The target was a regulator of ribonuclease activity B domain-containing protein from Xanthomonadaceae.

Target sequence: MNSLEDIRALFADLREQTDWNVDGPLTWGYYFTDTSRERLKPLADHLAANGYRFVELYATEDNKRYFLHMERIERLRPETLFNRNQQMEALAAEFGVETFDGIDVEGPPG

Starting nanobody, numbered sequentially along the chain: DVQLQESGGGLVQAGGSLRLSCAASGSSLTGYVVGWWRQAPGKEREFVARIDREGEISLADSVKGRFTISIDSAENTLALQMNRLKPEDTAVYYCFARNGRRYWGQGTQVTVSS

Here is the predicted structure of the unmutated complex.
């Protein structure tokens, strides 16, 4: 789901399959993963200071891998989401976080 | 596109067990990250358990050792076995699946009496 064409297909599917105002605010999720909880926390704090909501930090059962789930209610277009994904990859690298794991989307808030 | 239907909720005494099930249709669950969230009255929705695409399981600290999540690929169902239930586990439990879009079931009520 990372190419602009894939993202355009996601938006087309949302318009076809839902009654959402797809051009309006949707709940966008952003996920990061690393073997270190300690590297994920500063990234989470940075994102929280920049308008993202912390949802959860999960651990695998063996505590060898952690996942950070951040989200933001916002309007995005395919092009702006594509750029957002590049920014999230760069931010992960800046904080030494192993991987920007991807995005998902949920319908309008409330 | 996937549709999720939950079952197995109910009223149970503290210390008891329940098994929740989530039947998926429209797509195989093997292409999704799947799991369970819950929401108690007056609280935000809370993570319970997930299985990623590689089969790695994550559980909330509050349920580790008591809850087990599993997937039956042949039946295309996701299950949550809940043991040693506590009143604090009372909530509506939601099945979810995600692969770009996030999908939710309708929720099933679990009530644990003391």
């Amino acid at each position: 789901m990372n190419s602009l064409e894939d993202i355009r297909a996601l938006f087309a599917d949302l318009r076809e399959q839902t009654d959402w105002n797809v051009d309006g605010p949707l709940t966008w999720g952003y996920y990061f993963t690393d073997t270190s909880r300690e590297r994920l926390k500063p990234l989470a704090d940075h994102l929280a200071a920049n308008g993202y909501r912390f949802v959860e930090l999960y651990a695998t059962e063996d505590n060898k891998r952690y996942f950070l789930h951040m989200e933001r209610i916002e309007r995005l277009r395919p092009e702006t989401l594509f750029n957002r994904n590049q920014q999230m990859e760069a931010l992960a690298a800046e904080f030494g976080v192993e991987t920007f794991d991807g995005i998902d989307v949920e319908g309008p808030p409330g | 596109d996937v549709q999720l239907q939950e079952s197995g909720g109910g009223l149970v005494q503290a210390g008891g067990s329940l098994r929740l099930s989530c039947a998926a249709s429209g797509s195989s669950l093997t292409g999704y990250v799947v799991g369970w969230w819950r929401q108690a009255p007056g609280k935000e929705r809370e993570f319970v358990a997930r299985i990623d695409r590689e089969g790695e399981i994550s559980l909330a600290d509050s349920v580790k050792g008591r809850f087990t999540i599993s997937i039956d690929s042949a039946e295309n169902t996701l299950a949550l076995q809940m043991n040693r239930l506590k009143p604090e586990d009372t909530a509506v439990y939601y099945c979810f699946a995600r692969n770009g879009r996030r999908y939710w079931g309708q929720g099933t009520q679990v009530t644990v009496s003391s």

All structures and binding effects described here were computed, and none were measured.

## Variant 1

Logged L to N at position 59 and R to P at position 98. Predicted affinity fell sharply against the template, the best design so far. In the binder, CDR2's L59 had packed against target E61, while CDR3's R98 had lain against target Y31 and formed a salt bridge with D104. Proline cannot supply that charge, a plausible cost, though no reliable pose emerged.

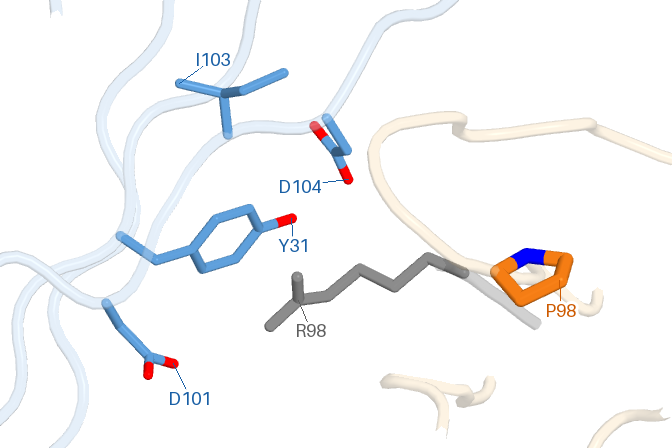
R to P at position 98 near target Y31 and D104, with the old side chain gray, the new one orange and target residues blue. Throughout, dashed lines are the polar contacts of just the one model drawn; a bond that most other predictions lack is treated as absent in the text.

## Variant 2

Looking at R to V at position 98 and R to S at position 102, the predicted binding verdict was strongly unfavorable. Binder R102 had formed salt bridges with target D104 and E106 and a backbone hydrogen bond with V105. The new pose was uncertain, but removing both arginines probably left this acidic strand short of partners.

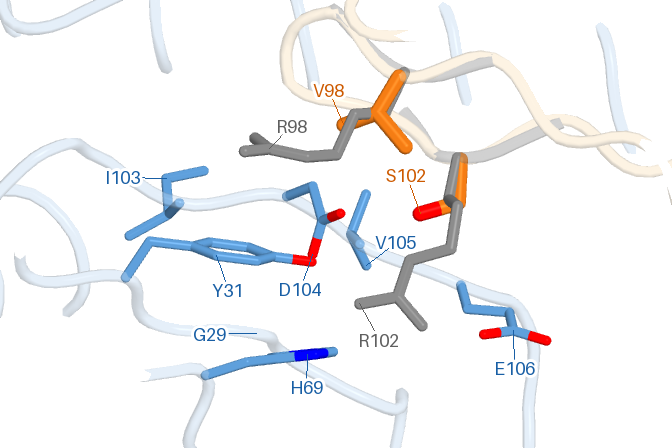
R to V at position 98 and R to S at position 102, overlaid on the template's pose near target Y31, D104 and E106.

## Variant 3

With D to F at position 52, I to L at position 57 and R to K at position 98, the modelled grip loosened. Binder D52 had only grazed target F67, while I57 had packed against target E61 and hydrogen-bonded to it through the backbone. Lysine kept the charge facing target D104 but lacked arginine's flat guanidinium group. Without a dependable pose, the loss could not be assigned to one mutation.

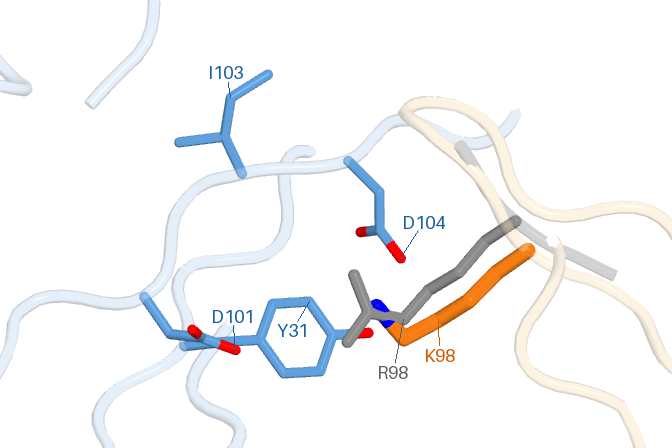
R to K at position 98 beside target Y31 and D104.

## Variant 4

G to A at position 100 with R to S at position 101 was, in short, predicted to be much worse. Binder G100 had made a backbone hydrogen bond with target V105, and R101 had rested on target L14. Serine may have been too short to cover that helical leucine, although the variant could not be placed reliably.

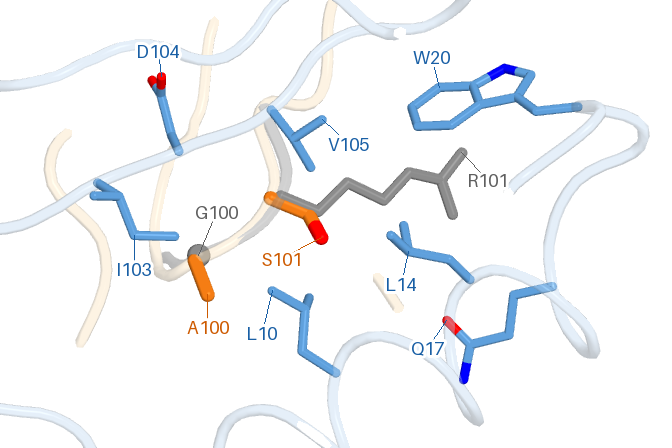
G to A at position 100 and R to S at position 101 near target L10, L14 and V105.

## Variant 5

Status of L to F at position 59 with R to Y at position 98: predicted affinity greatly diminished versus the template. Phenylalanine added bulk where leucine had met target E61. Tyrosine could in principle pack against target Y31, but could not replace the salt bridge to D104. No trustworthy pose was available to test either idea.

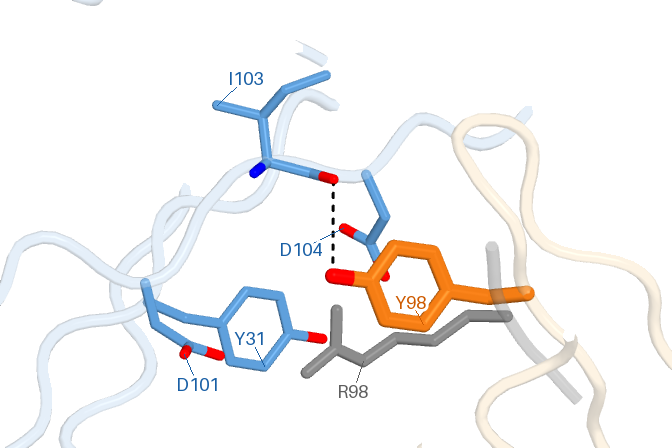
R to Y at position 98 beside target Y31 and D104.

## Variant 6

Logged S to D at position 58 and R to N at position 102. Expected affinity worsened greatly. Binder S58 had hydrogen-bonded to the backbone of target A59, and aspartate brought negative charge toward an already acidic region. Asparagine gave up the charge that had paired with target D104 and E106. Either could have mattered, and the pose was unresolved.

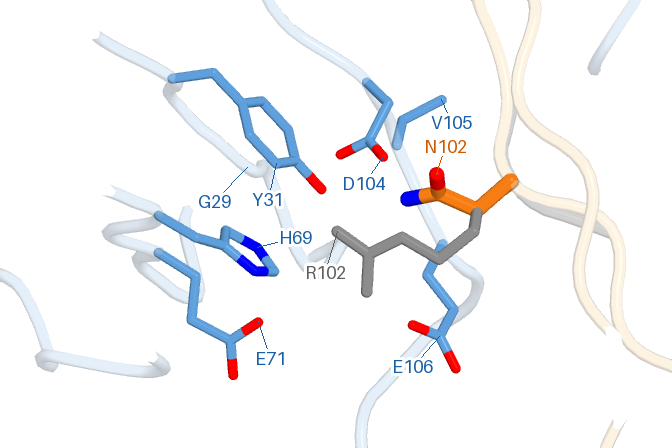
R to N at position 102, overlaid on the template's pose near target D104, V105 and E106.

## Variant 7

For R to D at position 101 and R to H at position 102, the computed verdict was heavily unfavorable. Aspartate was a poor chemical match for target L14, and histidine, short and mostly neutral, was unlikely to bridge target D104 and E106. Both readings were inferences, since no convincing pose was found.

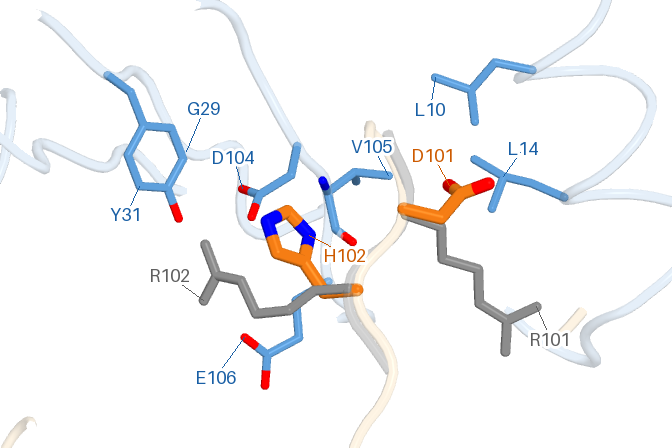
R to D at position 101 and R to H at position 102, overlaid on the template's pose near target L14, D104 and E106.

## Variant 8

The predicted grip of the variant with I to S at position 57 and R to V at position 101 loosened. Serine offered less surface to target E61 than isoleucine had. Valine was hydrophobic like target L14, but perhaps lacked the reach. The binding mode remained uncertain.

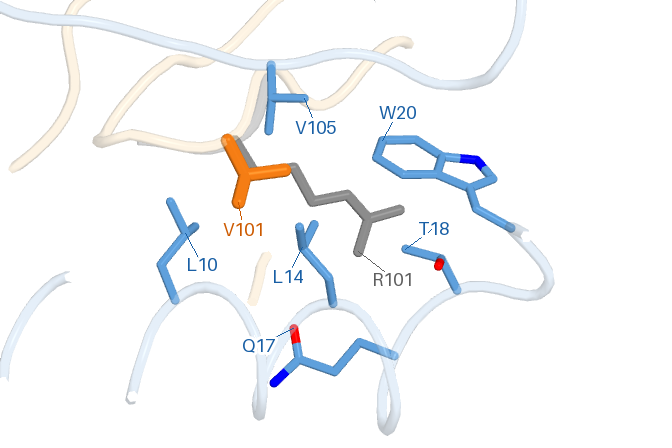
R to V at position 101 near target L14, Q17 and W20.

## Variant 9

In a word, S to G at position 58 with L to F at position 59 was neutral for predicted binding. Glycine lost serine's hydrogen bond to target A59, but F59 made a backbone bond to that residue and still packed against E61. Binder I57 lost its hold on target E61, while binder R45 gained a salt bridge to target E106, and binder E56 and K64 picked up target T60. Gains and losses apparently balanced, and the template stayed. F59 was evidently tolerable here, pointing toward position 98 in variant 5.

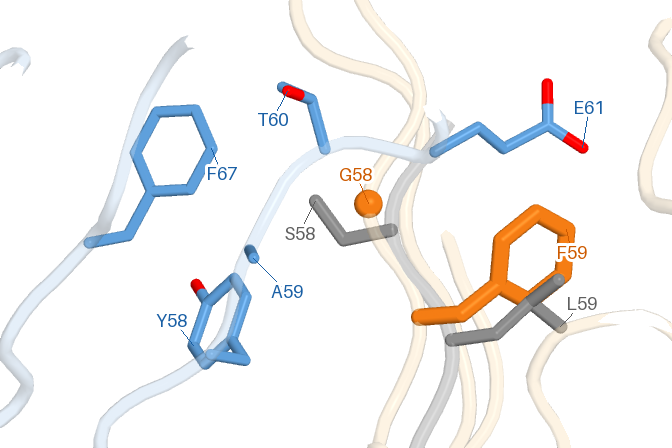
S to G at position 58 and L to F at position 59 along target A59, T60 and E61.

## Variant 10

Status of R to W at position 50 with G to Y at position 100: predicted affinity greatly improved over the template. In CDR2, W50 kept arginine's packing against target Y58 and F67 and added Y31. In CDR3, Y100 retained the backbone bond to target V105, packed against L10 and hydrogen-bonded to the backbone of M1. Both rings reached additional target surface, so either could have driven the gain. This variant became the template.

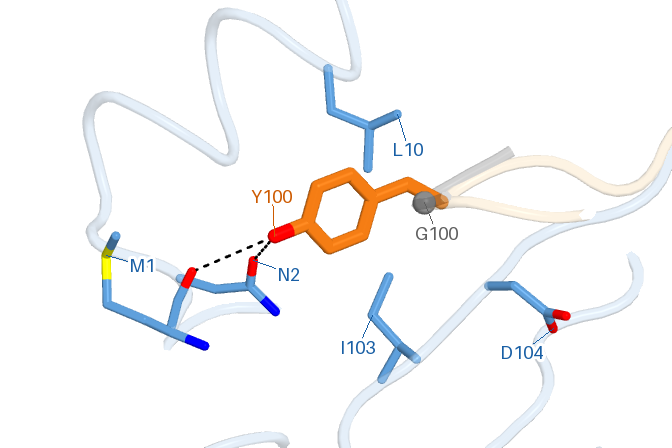
G to Y at position 100 near target M1 and L10.

## Variant 11

Logged R to K at position 101 and R to Q at position 102. Modelled affinity dropped steeply. In the template, binder R101 had packed against target L14 and W20, while R102 had formed salt bridges with target E71, D104 and E106 and a hydrogen bond to the backbone of T27. Losing that charge network to neutral glutamine seemed the likelier cause, though the variant had no settled pose.

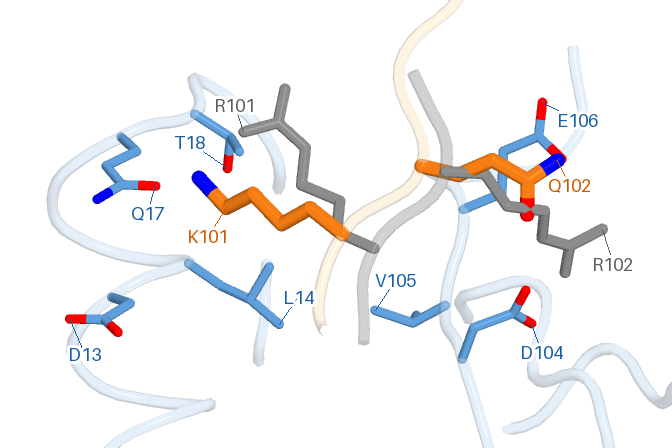
R to K at position 101 and R to Q at position 102, overlaid on the template's pose near target L14, D104 and E106.

## Variant 12

Looking at S to R at position 58 and Y to K at position 100, the predicted verdict was strongly unfavorable. Arginine may have crowded the spot where serine bonded to target A59, and lysine replaced the ring against target L10 with a flexible, charged chain. No reliable pose emerged. Added positive charge did not automatically suit this acidic target.

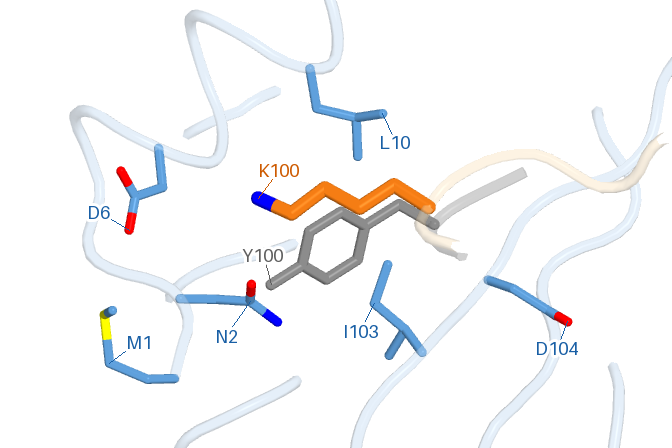
Y to K at position 100, overlaid on the template's pose near target M1 and L10.

## Variant 13

With W to R at position 50, E to K at position 54 and R to I at position 101, the modelled grip tightened. The restored R50 packed only against target Y58, and position 54 made no steady contact before or after. I101 kept target L14, a natural hydrophobic partner, but lost W20. Binder Y103 gained a hydrogen bond to target Q17, while binder K64 lost one to target N63. These contacts did not clearly explain the gain, but tryptophan had proved dispensable. This variant became the template.

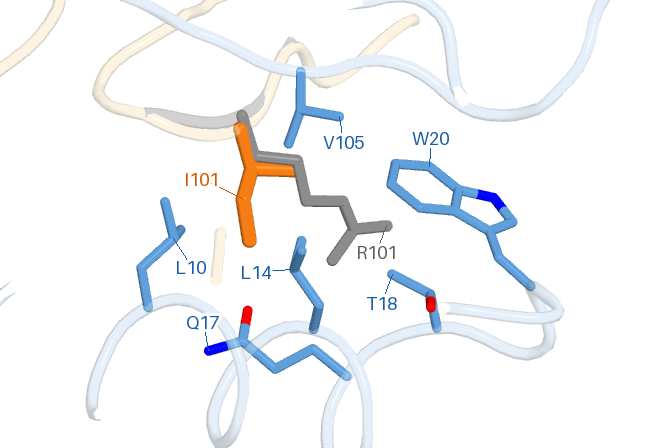
R to I at position 101 near target L14, Q17 and W20.

## Variant 14

R to P at position 53 with Y to G at position 100 was, in short, predicted to be far worse. Glycine kept the backbone bond to target V105 but gave up tyrosine's packing against M1 and L10. Binder W37 and S58 also lost contacts with target Y58 and A59, and new hydrogen bonds from binder R50, L59 and K64 did not compensate. Position 53 had no steady contact either way. The missing ring was a plausible cause, though proline could also have strained CDR2.

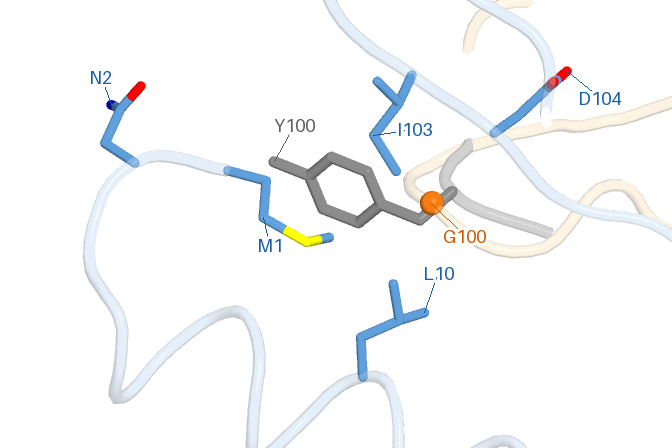
Y to G at position 100 near target M1 and L10.

## Variant 15

Status of R to Y at position 98, N to K at position 99 and R to Q at position 102: predicted affinity far below the template's. Binder N99 had only brushed target I103 and D104, whereas both arginines had formed salt bridges with D104. The pose was uncertain, but a nearby lysine apparently could not stand in for them.

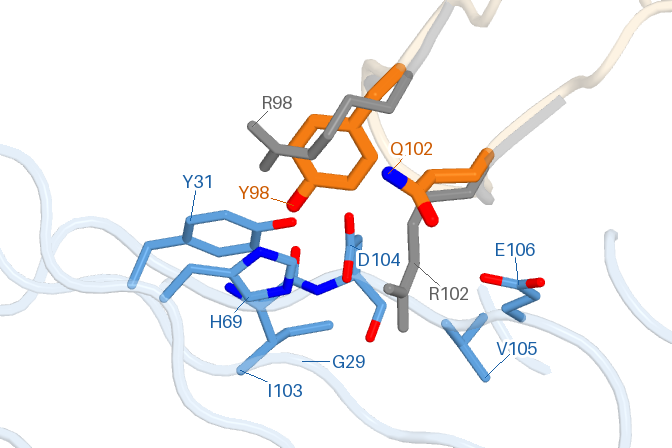
R to Y at position 98 and R to Q at position 102, overlaid on the template's pose near target Y31, D104 and E106.

## Variant 16

Logged I to N at position 57 and N to M at position 99. Predicted affinity improved. N57 kept the backbone bond and packing with target E61, and M99, like asparagine, only skimmed target I103 and D104. Binder R53 gained a salt bridge to target D101, while Y100 lost target L10 and binder E56 came close to the like-charged target D62. The new bridge may have helped, but the mutated residues' own contacts did not explain the gain. Both mutations were carried forward.

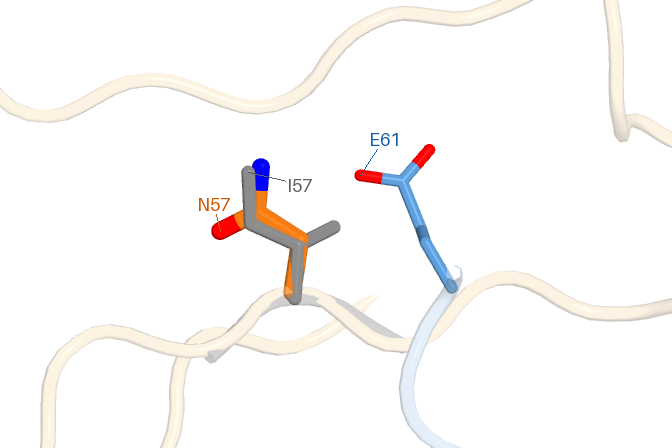
I to N at position 57 beside target E61.

## What the predictions favored

Variant 16 was the best design overall, with a confidently modelled interface and predicted binding far better than the start. It carried K54, N57, M99, Y100 and I101.

Final sequence: DVQLQESGGGLVQAGGSLRLSCAASGSSLTGYVVGWWRQAPGKEREFVARIDRKGENSLADSVKGRFTISIDSAENTLALQMNRLKPEDTAVYYCFARMYIRYWGQGTQVTVSS

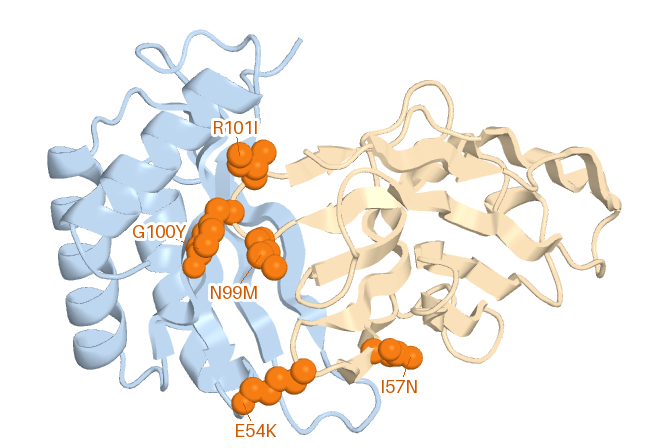
The final complex, with the target pale blue, the binder pale orange and side chains differing from the start as orange spheres.

The predictions favored arginine at binder positions 98 and 102, facing target Y31, D104 and E106. Every variant replacing either fared worse, although each also carried other mutations. They also favored tyrosine at position 100, near the target's N terminus, with backbone bonds from positions 100 and 102 to target V105. Position 101 accommodated isoleucine or arginine against target L14, while shorter side chains and lysine appeared only in weaker variants.

On the other side, the best model placed binder W37, F47, R50 and D52 against the patch formed by target V55, Y58 and F67, and binder positions 57 to 59 along target A59 to E61. Serine or glycine was tolerated at position 58. The predictions argued for avoiding bulk or charge there, for keeping the ring at position 100, and most consistently against giving up either arginine at the acidic strand.